# Minibinder substitutions against a bacterial VOC domain-containing protein

The target is a VOC domain-containing protein from bacteria.

Target sequence: MLDHVSLTVADLARAEHFYDAIFAALDVPKVGSDHADAWIGYGERSDADHPERSYFSVRLGPAPDDAPRRHYCFKASTRAAVDAFWQAGVTHGGFDLGAPGLRHYHASYYAAFLFDPDGNRIEAVCHRADAG

Starting binder: MTFQELIEKVKSFKSKKDLYEALSSLLKKGKAYRAIMLLSIAKQLANTNPNLSFLKSVDFEDFEKKLENAKGKDEFFKIIEEYLQ

Here is the predicted structure of the unmutated complex.
């Protein structure tokens, strides 16, 4: 459905420190960075041979305000990856907004919530009751 | 006020009263999302900044839950005003 999404941060280097850590915890590869275009990217860049890929980009731009909350949720393959996402976030300049645990959306909804260093709301979720 | 400016504001707190005054001010201005941000920052810094360890006594989970809806916000605001008397 989504080919890619972007969010904006006020300090790209600070955001890179945070996002490198949380995406490593989710086993999401770094697509790259481009200082001239002031962006960094994570996931898998789509092309003609791989039109099903998707990626997430972080760009220099205005910080979020008091208006409706922006929310980005990343898939985690395991509950342990959700735990690691949260721990990486809070140790790399992010802020706890909901510790790892089950949520009421369905029986196996296991998620964690963070603010990034600029106040963007992010989530990681595992939908399966993992063996691990 | 940016998220980073909120962080600096929390770093300047000298007591639990400073947190409650800042939360009250934001709620009076209708800035409930900024109040949620302030709580998240204070919770994190209470555990990572030795100068802010006095914030460890705050029940951040209860406050965050109350701020999720309009009824809880009203209840939370009344609680804060009583502490500030």
């Amino acid at each position: 459905m989504l080919d890619h999404v972007s969010l904006t941060v006020a300090d790209l280097a600070r955001a890179e420190h945070f996002y490198d850590a949380i995406f490593a915890a989710l086993d999401v590869p770094k697509v790259g960075s481009d200082h001239a275009d002031a962006w960094i990217g994570y996931g898998e860049r789509s092309d003609a041979d791989h039109p099903e890929r998707s990626y997430f980009s972080v760009r220099l731009g205005p910080a979020p305000d008091d208006a409706p909350r922006r929310h980005y949720c990343f898939k985690a393959s395991t509950r342990a990856a959700v735990d690691a996402f949260w721990q990486a976030g809070v140790t790399h300049g992010g802020f706890d907004l909901g510790a790892p645990g089950l949520r009421h959306y369905h029986a196996s909804y296991y998620a964690a919530f963070l603010f990034d260093p600029d106040g963007n709301r992010i989530e990681a979720v595992c939908h399966r009751a993992d063996a691990g | 006020m940016t998220f980073q400016e909120l962080i600096e504001k929390v770093k300047s707190f000298k007591s639990k009263k400073d947190l409650y005054e800042a939360l009250s001010s934001l709620l009076k201005k209708g800035k409930a999302y900024r109040a949620i941000m302030l709580l998240s920052i204070a919770k994190q810094l209470a555990n990572t900044n030795p100068n802010l360890s006095f914030l460890k006594s705050v029940d951040f989970e209860d406050f965050e839950k109350k701020l999720e809806n309009a009824k809880g916000k009203d209840e939370f605001f009344k609680i804060i005003e009583e502490y500030l008397q």

Binding is judged from modelled interfaces, so both structures and outcomes are computed rather than measured.

## Lys43Gln and Glu64Arg

The Lys43Gln, Glu64Arg mutant is predicted to bind better than the starting design. On binder helix 3, Gln43 replaces the lysine's salt bridge to target Asp96 with a hydrogen bond. On helix 4, where Glu64 had no stable contact, Arg64 takes over that salt bridge, lies against target Leu97 and hydrogen-bonds to its backbone. Giving the aspartate two partners while removing a nearby negative charge plausibly explains the gain. This mutant becomes the incumbent.

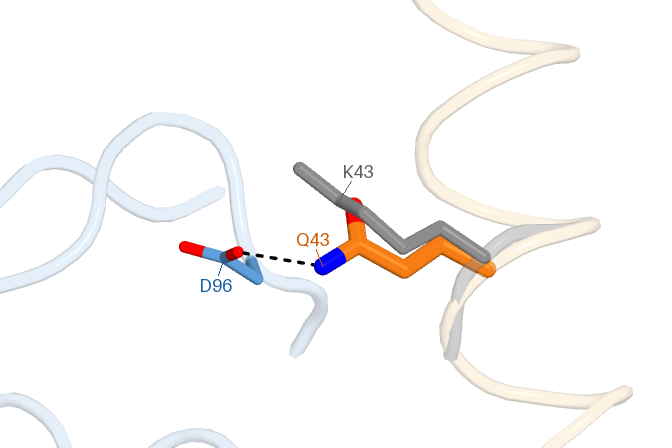
Lys43Gln beside target Asp96, with the old side chain in gray, the new one in orange and the target in blue. Each close-up shows one of several predicted models, with close polar atoms joined by dashes; the description keeps to bonds found in a majority of the models.

## Met37Gln, Gln44His and Glu68Met

Adding Met37Gln, Gln44His and Glu68Met is predicted to improve binding. On helix 3, Gln37 keeps the contact with target Phe115 and adds a hydrogen bond to the target's Gly119 backbone. His44 stays against target Phe95 but loses the bond to the target's Val90 backbone, while Met68 on helix 4 makes no lasting contact. Binder Lys31 and Arg34 also lose their salt bridges to target Asp66. The new hydrogen bond may help offset these losses, though no substitution is tested alone. All three carry forward.

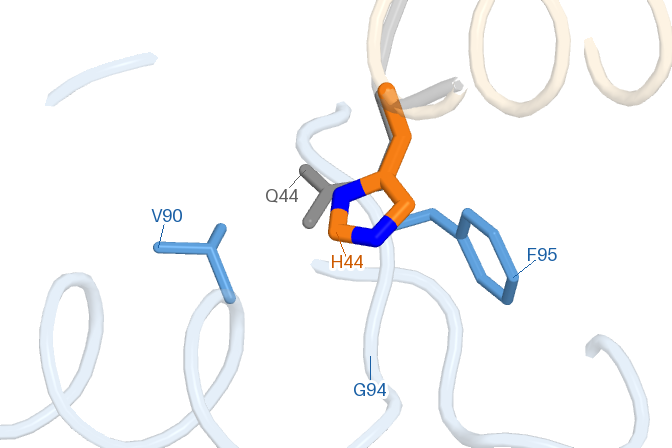
Gln44His with target Val90, Gly94 and Phe95.

## Gln43Lys

The reversion Gln43Lys brings a large predicted loss and is dropped. Lysine regains its salt bridge to target Asp96 but gives up glutamine's hydrogen bond and packing there. With binder Arg64 already paired to that aspartate, a neutral donor probably suits the site better than a second positive charge.

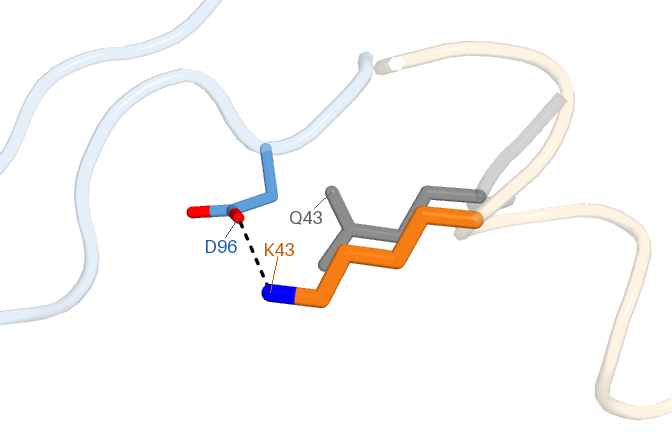
Gln43Lys next to target Asp96.

## Phe3Tyr, Arg34His and Arg64Gln

With Phe3Tyr, Arg34His and Arg64Gln, the design is predicted to bind far worse. No reliable complex emerges, so only the old contacts offer clues. In the incumbent, Phe3 on helix 1 nestles against target Phe95, Pro117, Asp118 and Gly119, while Arg34 on helix 3 only grazes the target loop from Pro64 to Asp66. Adding a hydroxyl to Phe3 or removing the charge that pairs Arg64 with target Asp96 could each be costly. None is kept.

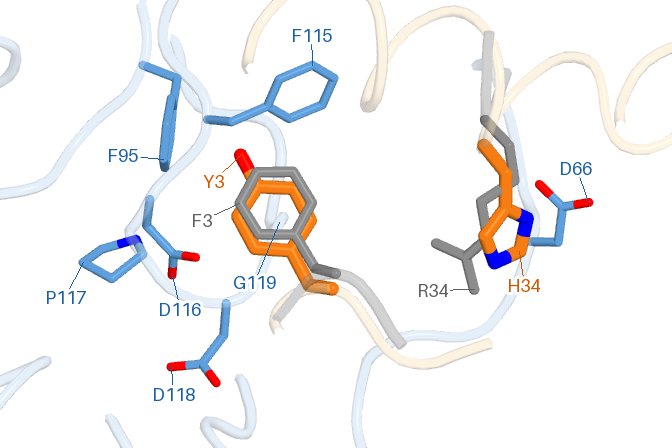
Phe3Tyr and Arg34His with target Asp66, Phe95 and Phe115 through Gly119.

## Phe3Asn, Tyr33Trp and Arg34His

Phe3Asn, Tyr33Trp and Arg34His together are predicted to impair binding severely, and the binder's placement becomes uncertain. Small, polar asparagine is unlikely to replace the packing of Phe3. Tryptophan may also be too bulky where Tyr33, on helix 3, meets target Asp66, Pro68 and Phe115. These effects cannot be separated, and the incumbent stands.

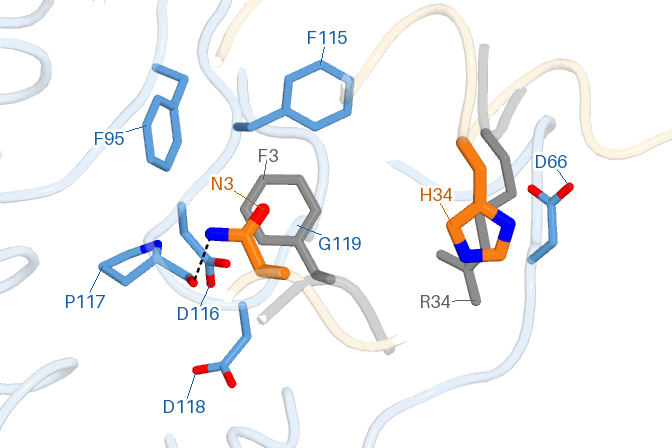
Phe3Asn and Arg34His with target Asp66, Phe95 and Phe115 through Gly119.

## Tyr33Phe, Ser40Arg and Ile41Val

The mutant carrying Tyr33Phe, Ser40Arg and Ile41Val is predicted to bind much worse. All three sit on helix 3. Phe33 still touches target Asp66 and Phe115, and Val41 still meets target Phe95. Arg40 trades serine's bond to the target's Asp96 backbone for a salt bridge with its side chain, and also engages target Leu97. Meanwhile, binder Gln43 loses its hydrogen bond and Arg64 its salt bridge and packing. The long arginine appears to displace existing partners, and the set is discarded.

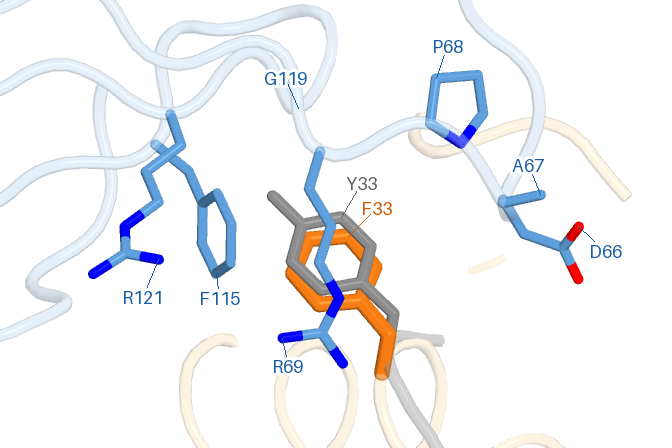
Tyr33Phe among target Asp66 through Arg69, Phe115, Gly119 and Arg121.

## Ser40Ala

Ser40Ala alone gives a predicted loss. Alanine preserves the contact with target Phe115 but has no hydroxyl to bond to the target's Asp96 backbone. That bond to a strand's main chain seems to be worth keeping, and serine stays.

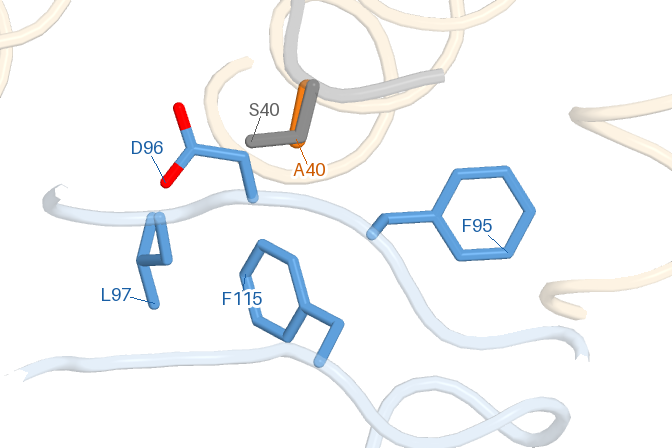
Ser40Ala with target Phe95, Asp96, Leu97 and Phe115.

## Phe3Ser, Tyr33Phe and Ile41Val

A large predicted loss follows Phe3Ser, Tyr33Phe and Ile41Val, so the incumbent is unchanged. The model cannot place this mutant with confidence. Two substitutions are conservative, whereas Phe3Ser removes a ring lying against target Phe95 and the target's Pro117 loop. That makes it the likeliest cause, although it is not isolated.

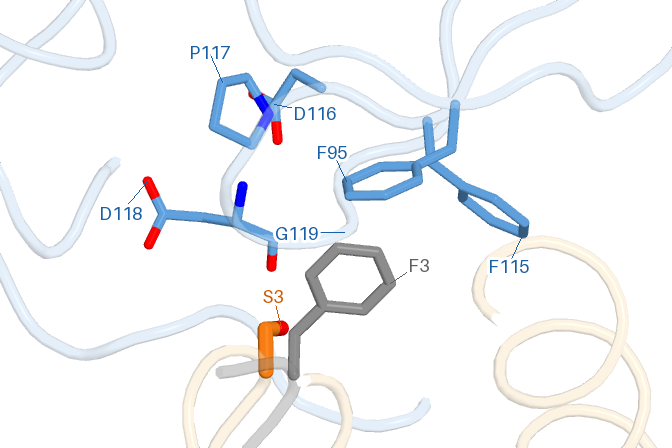
Phe3Ser, laid onto the earlier design's pose, with target Phe95 and Phe115 through Gly119.

## Tyr33Arg, Arg34Ser and Ile41Val

Tyr33Arg, Arg34Ser and Ile41Val leave predicted binding about the same. Arg33 lets go of target Asp66 and Phe115 and rests on target Pro68 and Arg69. Ser34 only brushes that proline, and Val41 retains target Phe95. Unless opposing effects cancel, neither the ring at binder position 33 nor the arginine at 34 is essential, and valine is tolerable at 41. The incumbent is retained.

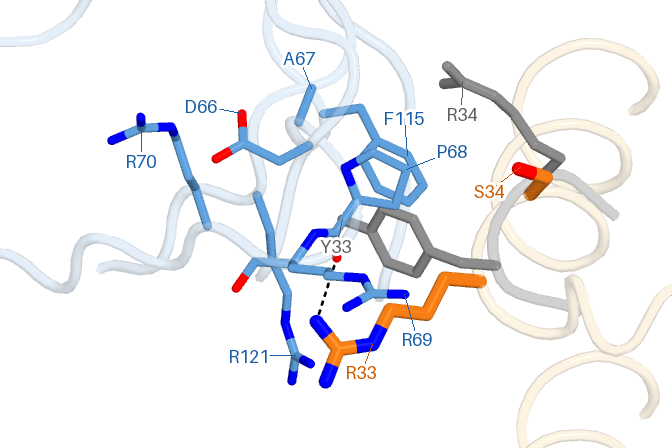
Tyr33Arg and Arg34Ser with target Asp66 through Arg70, Phe115 and Arg121.

## Tyr33Glu and Arg64Phe

Pairing Tyr33Glu with Arg64Phe is predicted to impair binding greatly. Glu33 keeps only target Pro68 from tyrosine's contacts but forms a salt bridge with target Arg121. Phe64, unable to pair with a carboxylate, hardly engages target Asp96 or Leu97. Losing arginine's interactions could outweigh the new bridge, though this mutant alone cannot apportion the effect. The pair is not adopted.

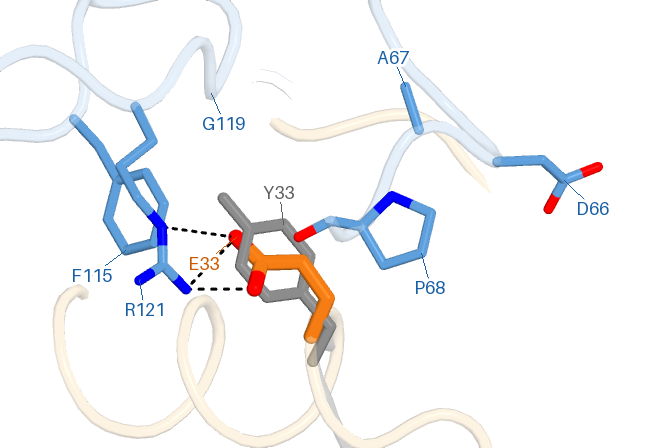
Tyr33Glu with target Asp66 through Pro68, Phe115, Gly119 and Arg121.

## Lys31Pro, Tyr33Ile and Ile36Phe

The Lys31Pro, Tyr33Ile, Ile36Phe mutant is predicted to bind worse and is set aside. Pro31, in a binder loop, contacts target Asp66 more fully than lysine did. Ile33 keeps target Phe115 but loses target Asp66 and Pro68, while Phe36 on helix 3 meets the same phenylalanine as its predecessor. These contacts offer no clear explanation for the loss.

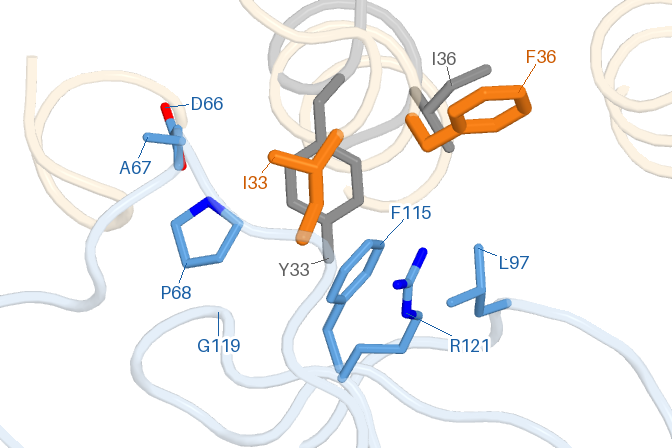
Tyr33Ile and Ile36Phe with target Asp66 through Pro68, Leu97, Phe115, Gly119 and Arg121.

## Ile41Leu

Ile41Leu produces a large predicted loss, with no dependable bound arrangement. The incumbent's Ile41 rests on target Phe95, a contact valine can also make. Both branch at the beta carbon, whereas leucine branches one carbon farther out, so shape probably matters here beyond hydrophobicity. Isoleucine remains.

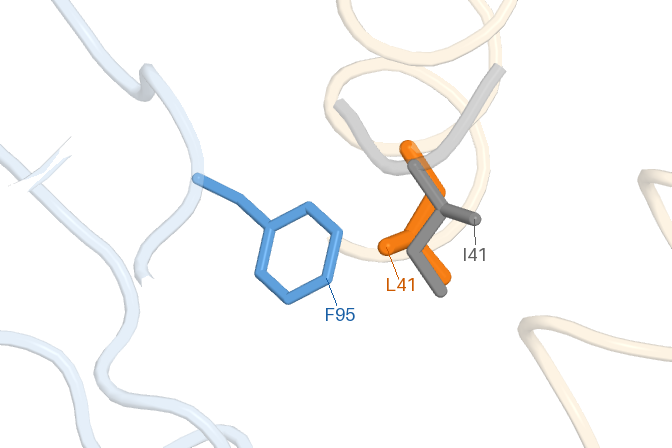
Ile41Leu beside target Phe95.

## Ile7Arg and Glu61Gln

Ile7Arg with Glu61Gln is predicted to impair binding. Arg7, on helix 1, still touches target Phe95 and bonds to the target's Pro117 backbone, but brings its positive charge close to target Arg14. Binder Gln4 loses its own contacts with that proline and arginine. On helix 4, Gln61 exchanges a glancing contact with target Ala99 for a hydrogen bond to target Asp96. Repulsion and the disruption of Gln4 may outweigh the new bonds, and neither substitution is kept.

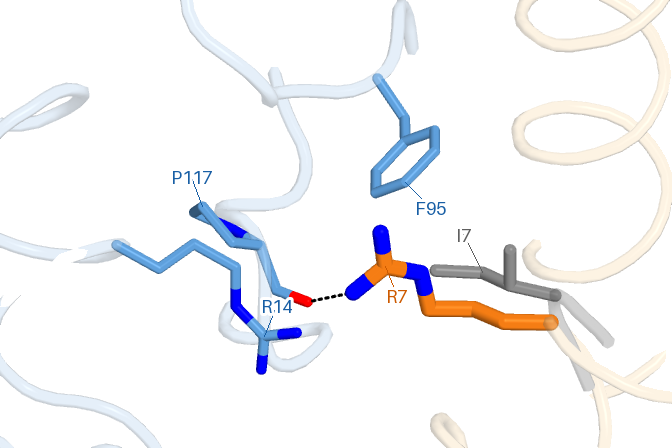
Ile7Arg with target Arg14, Phe95 and Pro117.

## Tyr33Glu

On its own, Tyr33Glu yields a predicted gain and joins the incumbent. Tyrosine's packing on target Asp66, Pro68 and Phe115 gives way to contacts with target Ala67 and Arg69 and a salt bridge to target Arg121. An acid plausibly suits these two arginines. At the binder's N-terminus, Met1 gains a backbone hydrogen bond with target Asp65 and Thr2 meets target Ala63, although binder Glu5 now lies near the like charge of that aspartate. The result points to Arg64Phe as the source of the earlier pair's loss.

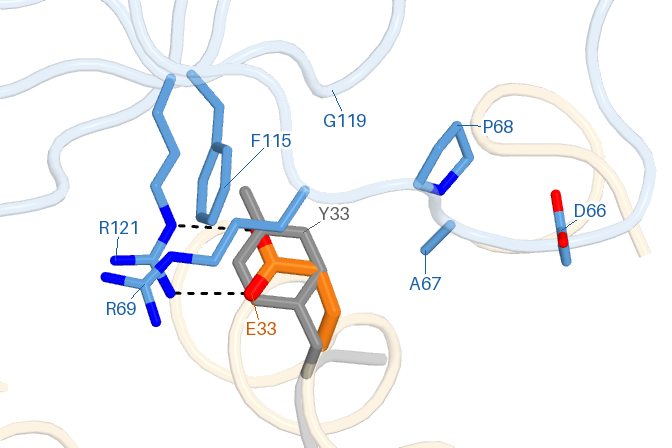
Tyr33Glu with target Asp66 through Arg69, Phe115, Gly119 and Arg121.

## Gln4Ser and Arg64Leu

The Gln4Ser, Arg64Leu mutant is predicted to bind far worse than the new incumbent. The shorter Ser4 loses glutamine's packing on target Arg14 and its bond to the target's Pro117 backbone. Leu64 only skims target Asp96 and Leu97, and the new N-terminal contacts disappear. Binder Met68 picks up target Phe113, apparently too little to replace the polar interactions. Both substitutions are dropped.

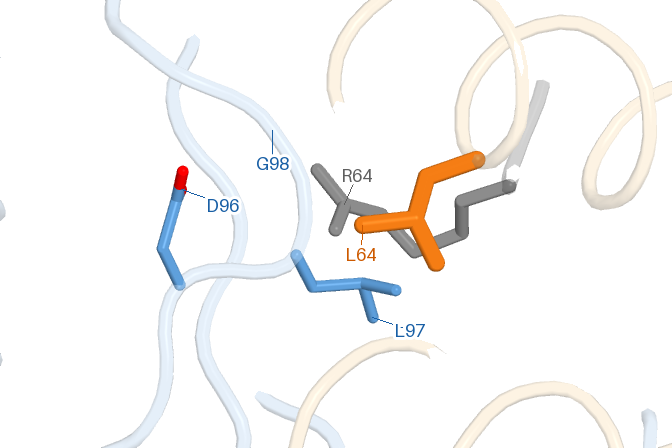
Arg64Leu with target Asp96, Leu97 and Gly98.

## Phe3Tyr, Glu33Ser and Glu61Met

Combining Phe3Tyr, Glu33Ser and Glu61Met causes a steep predicted loss and leaves no trustworthy model of the complex. Serine cannot keep the salt bridge to target Arg121, and tyrosine's hydroxyl may fit poorly by the target's Pro117 loop. Binder Glu61, only marginally in touch with target Ala99, has less to lose. The incumbent holds.

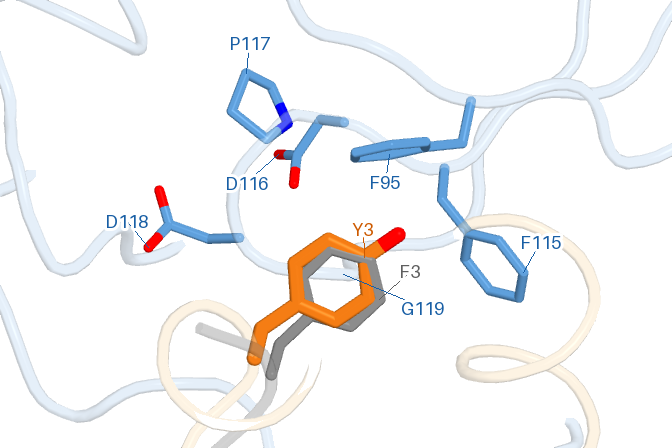
Phe3Tyr with target Phe95 and Phe115 through Gly119.

## Arg64Trp

Arg64Trp is predicted to impair binding sharply. Tryptophan loses the salt bridge to target Asp96 and the backbone bond to target Leu97, which it now scarcely contacts. Binder Gln43 also loses its bond to the aspartate. This single substitution suggests that bulk cannot replace arginine's charge and hydrogen bonding, and Arg64 stays.

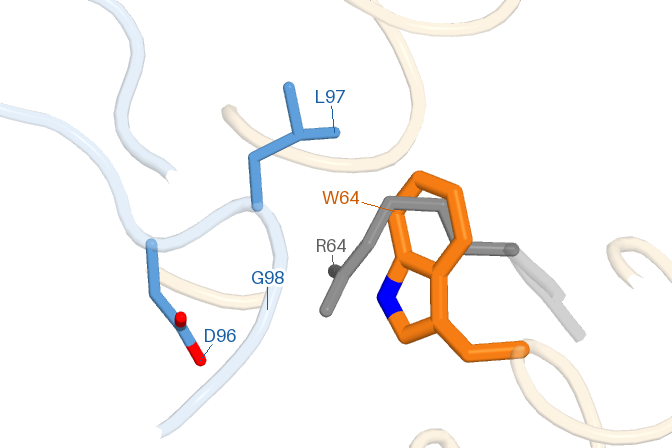
Arg64Trp with target Asp96, Leu97 and Gly98.

## Glu33Asp, Arg34His and Arg64Glu

With Glu33Asp, Arg34His and Arg64Glu, the binder is predicted to bind much worse. The shorter Asp33 pairs with target Arg69 instead of Arg121. His34 replaces arginine's bonds to the backbone of target Pro64 and Asp66 with one to that of target Asp65, which loses its bond to binder Met1. Glu64 forfeits the salt bridge to target Asp96. That charge reversal is a likely contributor, given the other mutants at this position, and none of the three is kept.

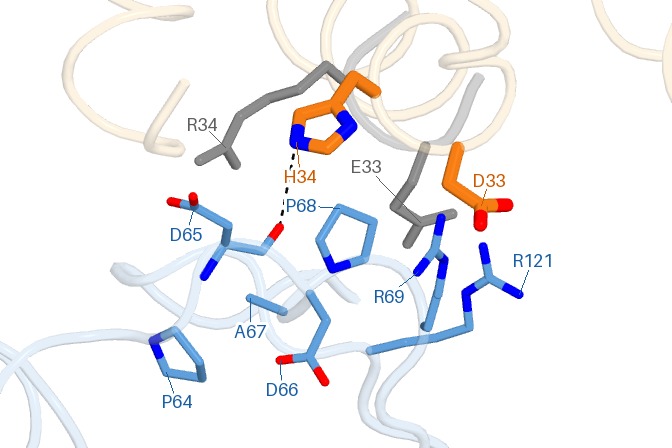
Glu33Asp and Arg34His with target Pro64 through Arg69 and Arg121.

## The design with Tyr33Glu, Met37Gln, Lys43Gln, Gln44His, Glu64Arg and Glu68Met

The best design overall carries these six substitutions. It is predicted to bind far better than the start, and its interface is modelled with confidence.

Final binder: MTFQELIEKVKSFKSKKDLYEALSSLLKKGKAERAIQLLSIAQHLANTNPNLSFLKSVDFEDFRKKLMNAKGKDEFFKIIEEYLQ

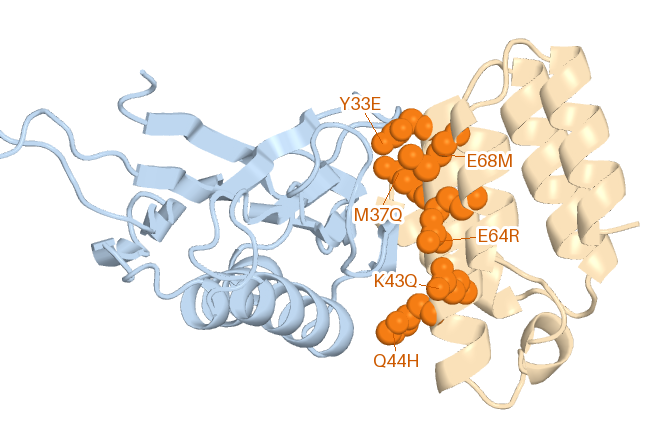
The whole final complex, with the target in pale blue, the binder in pale orange and side chains that differ from the start as orange spheres.

## What the predictions favor

The predictions favor a hydrophobic core over target Phe95 and Phe115, with binder Phe3, Ile7, Ile41 and His44 on the first ring and Ile36 on the second. Keep phenylalanine at position 3: every mutant replacing it shows a large predicted loss, though each carries other substitutions. At position 41, prefer a beta-branched side chain and avoid leucine.

Around target Asp96 and Leu97, the preferred binder residues are a small hydroxyl-bearing Ser40, a neutral Gln43 and a positive Arg64. Avoid a second positive charge at 40 or 43, and uncharged or acidic replacements at 64.

Elsewhere, the predictions favor Glu33 facing target Arg121. The best design also uses Gln4 and Gln37 to bond to the target backbone at Pro117 and Gly119, though neither is tested alone. Salt bridges to target Asp66 appear dispensable, while a positive charge at binder position 7, near target Arg14, is probably best avoided.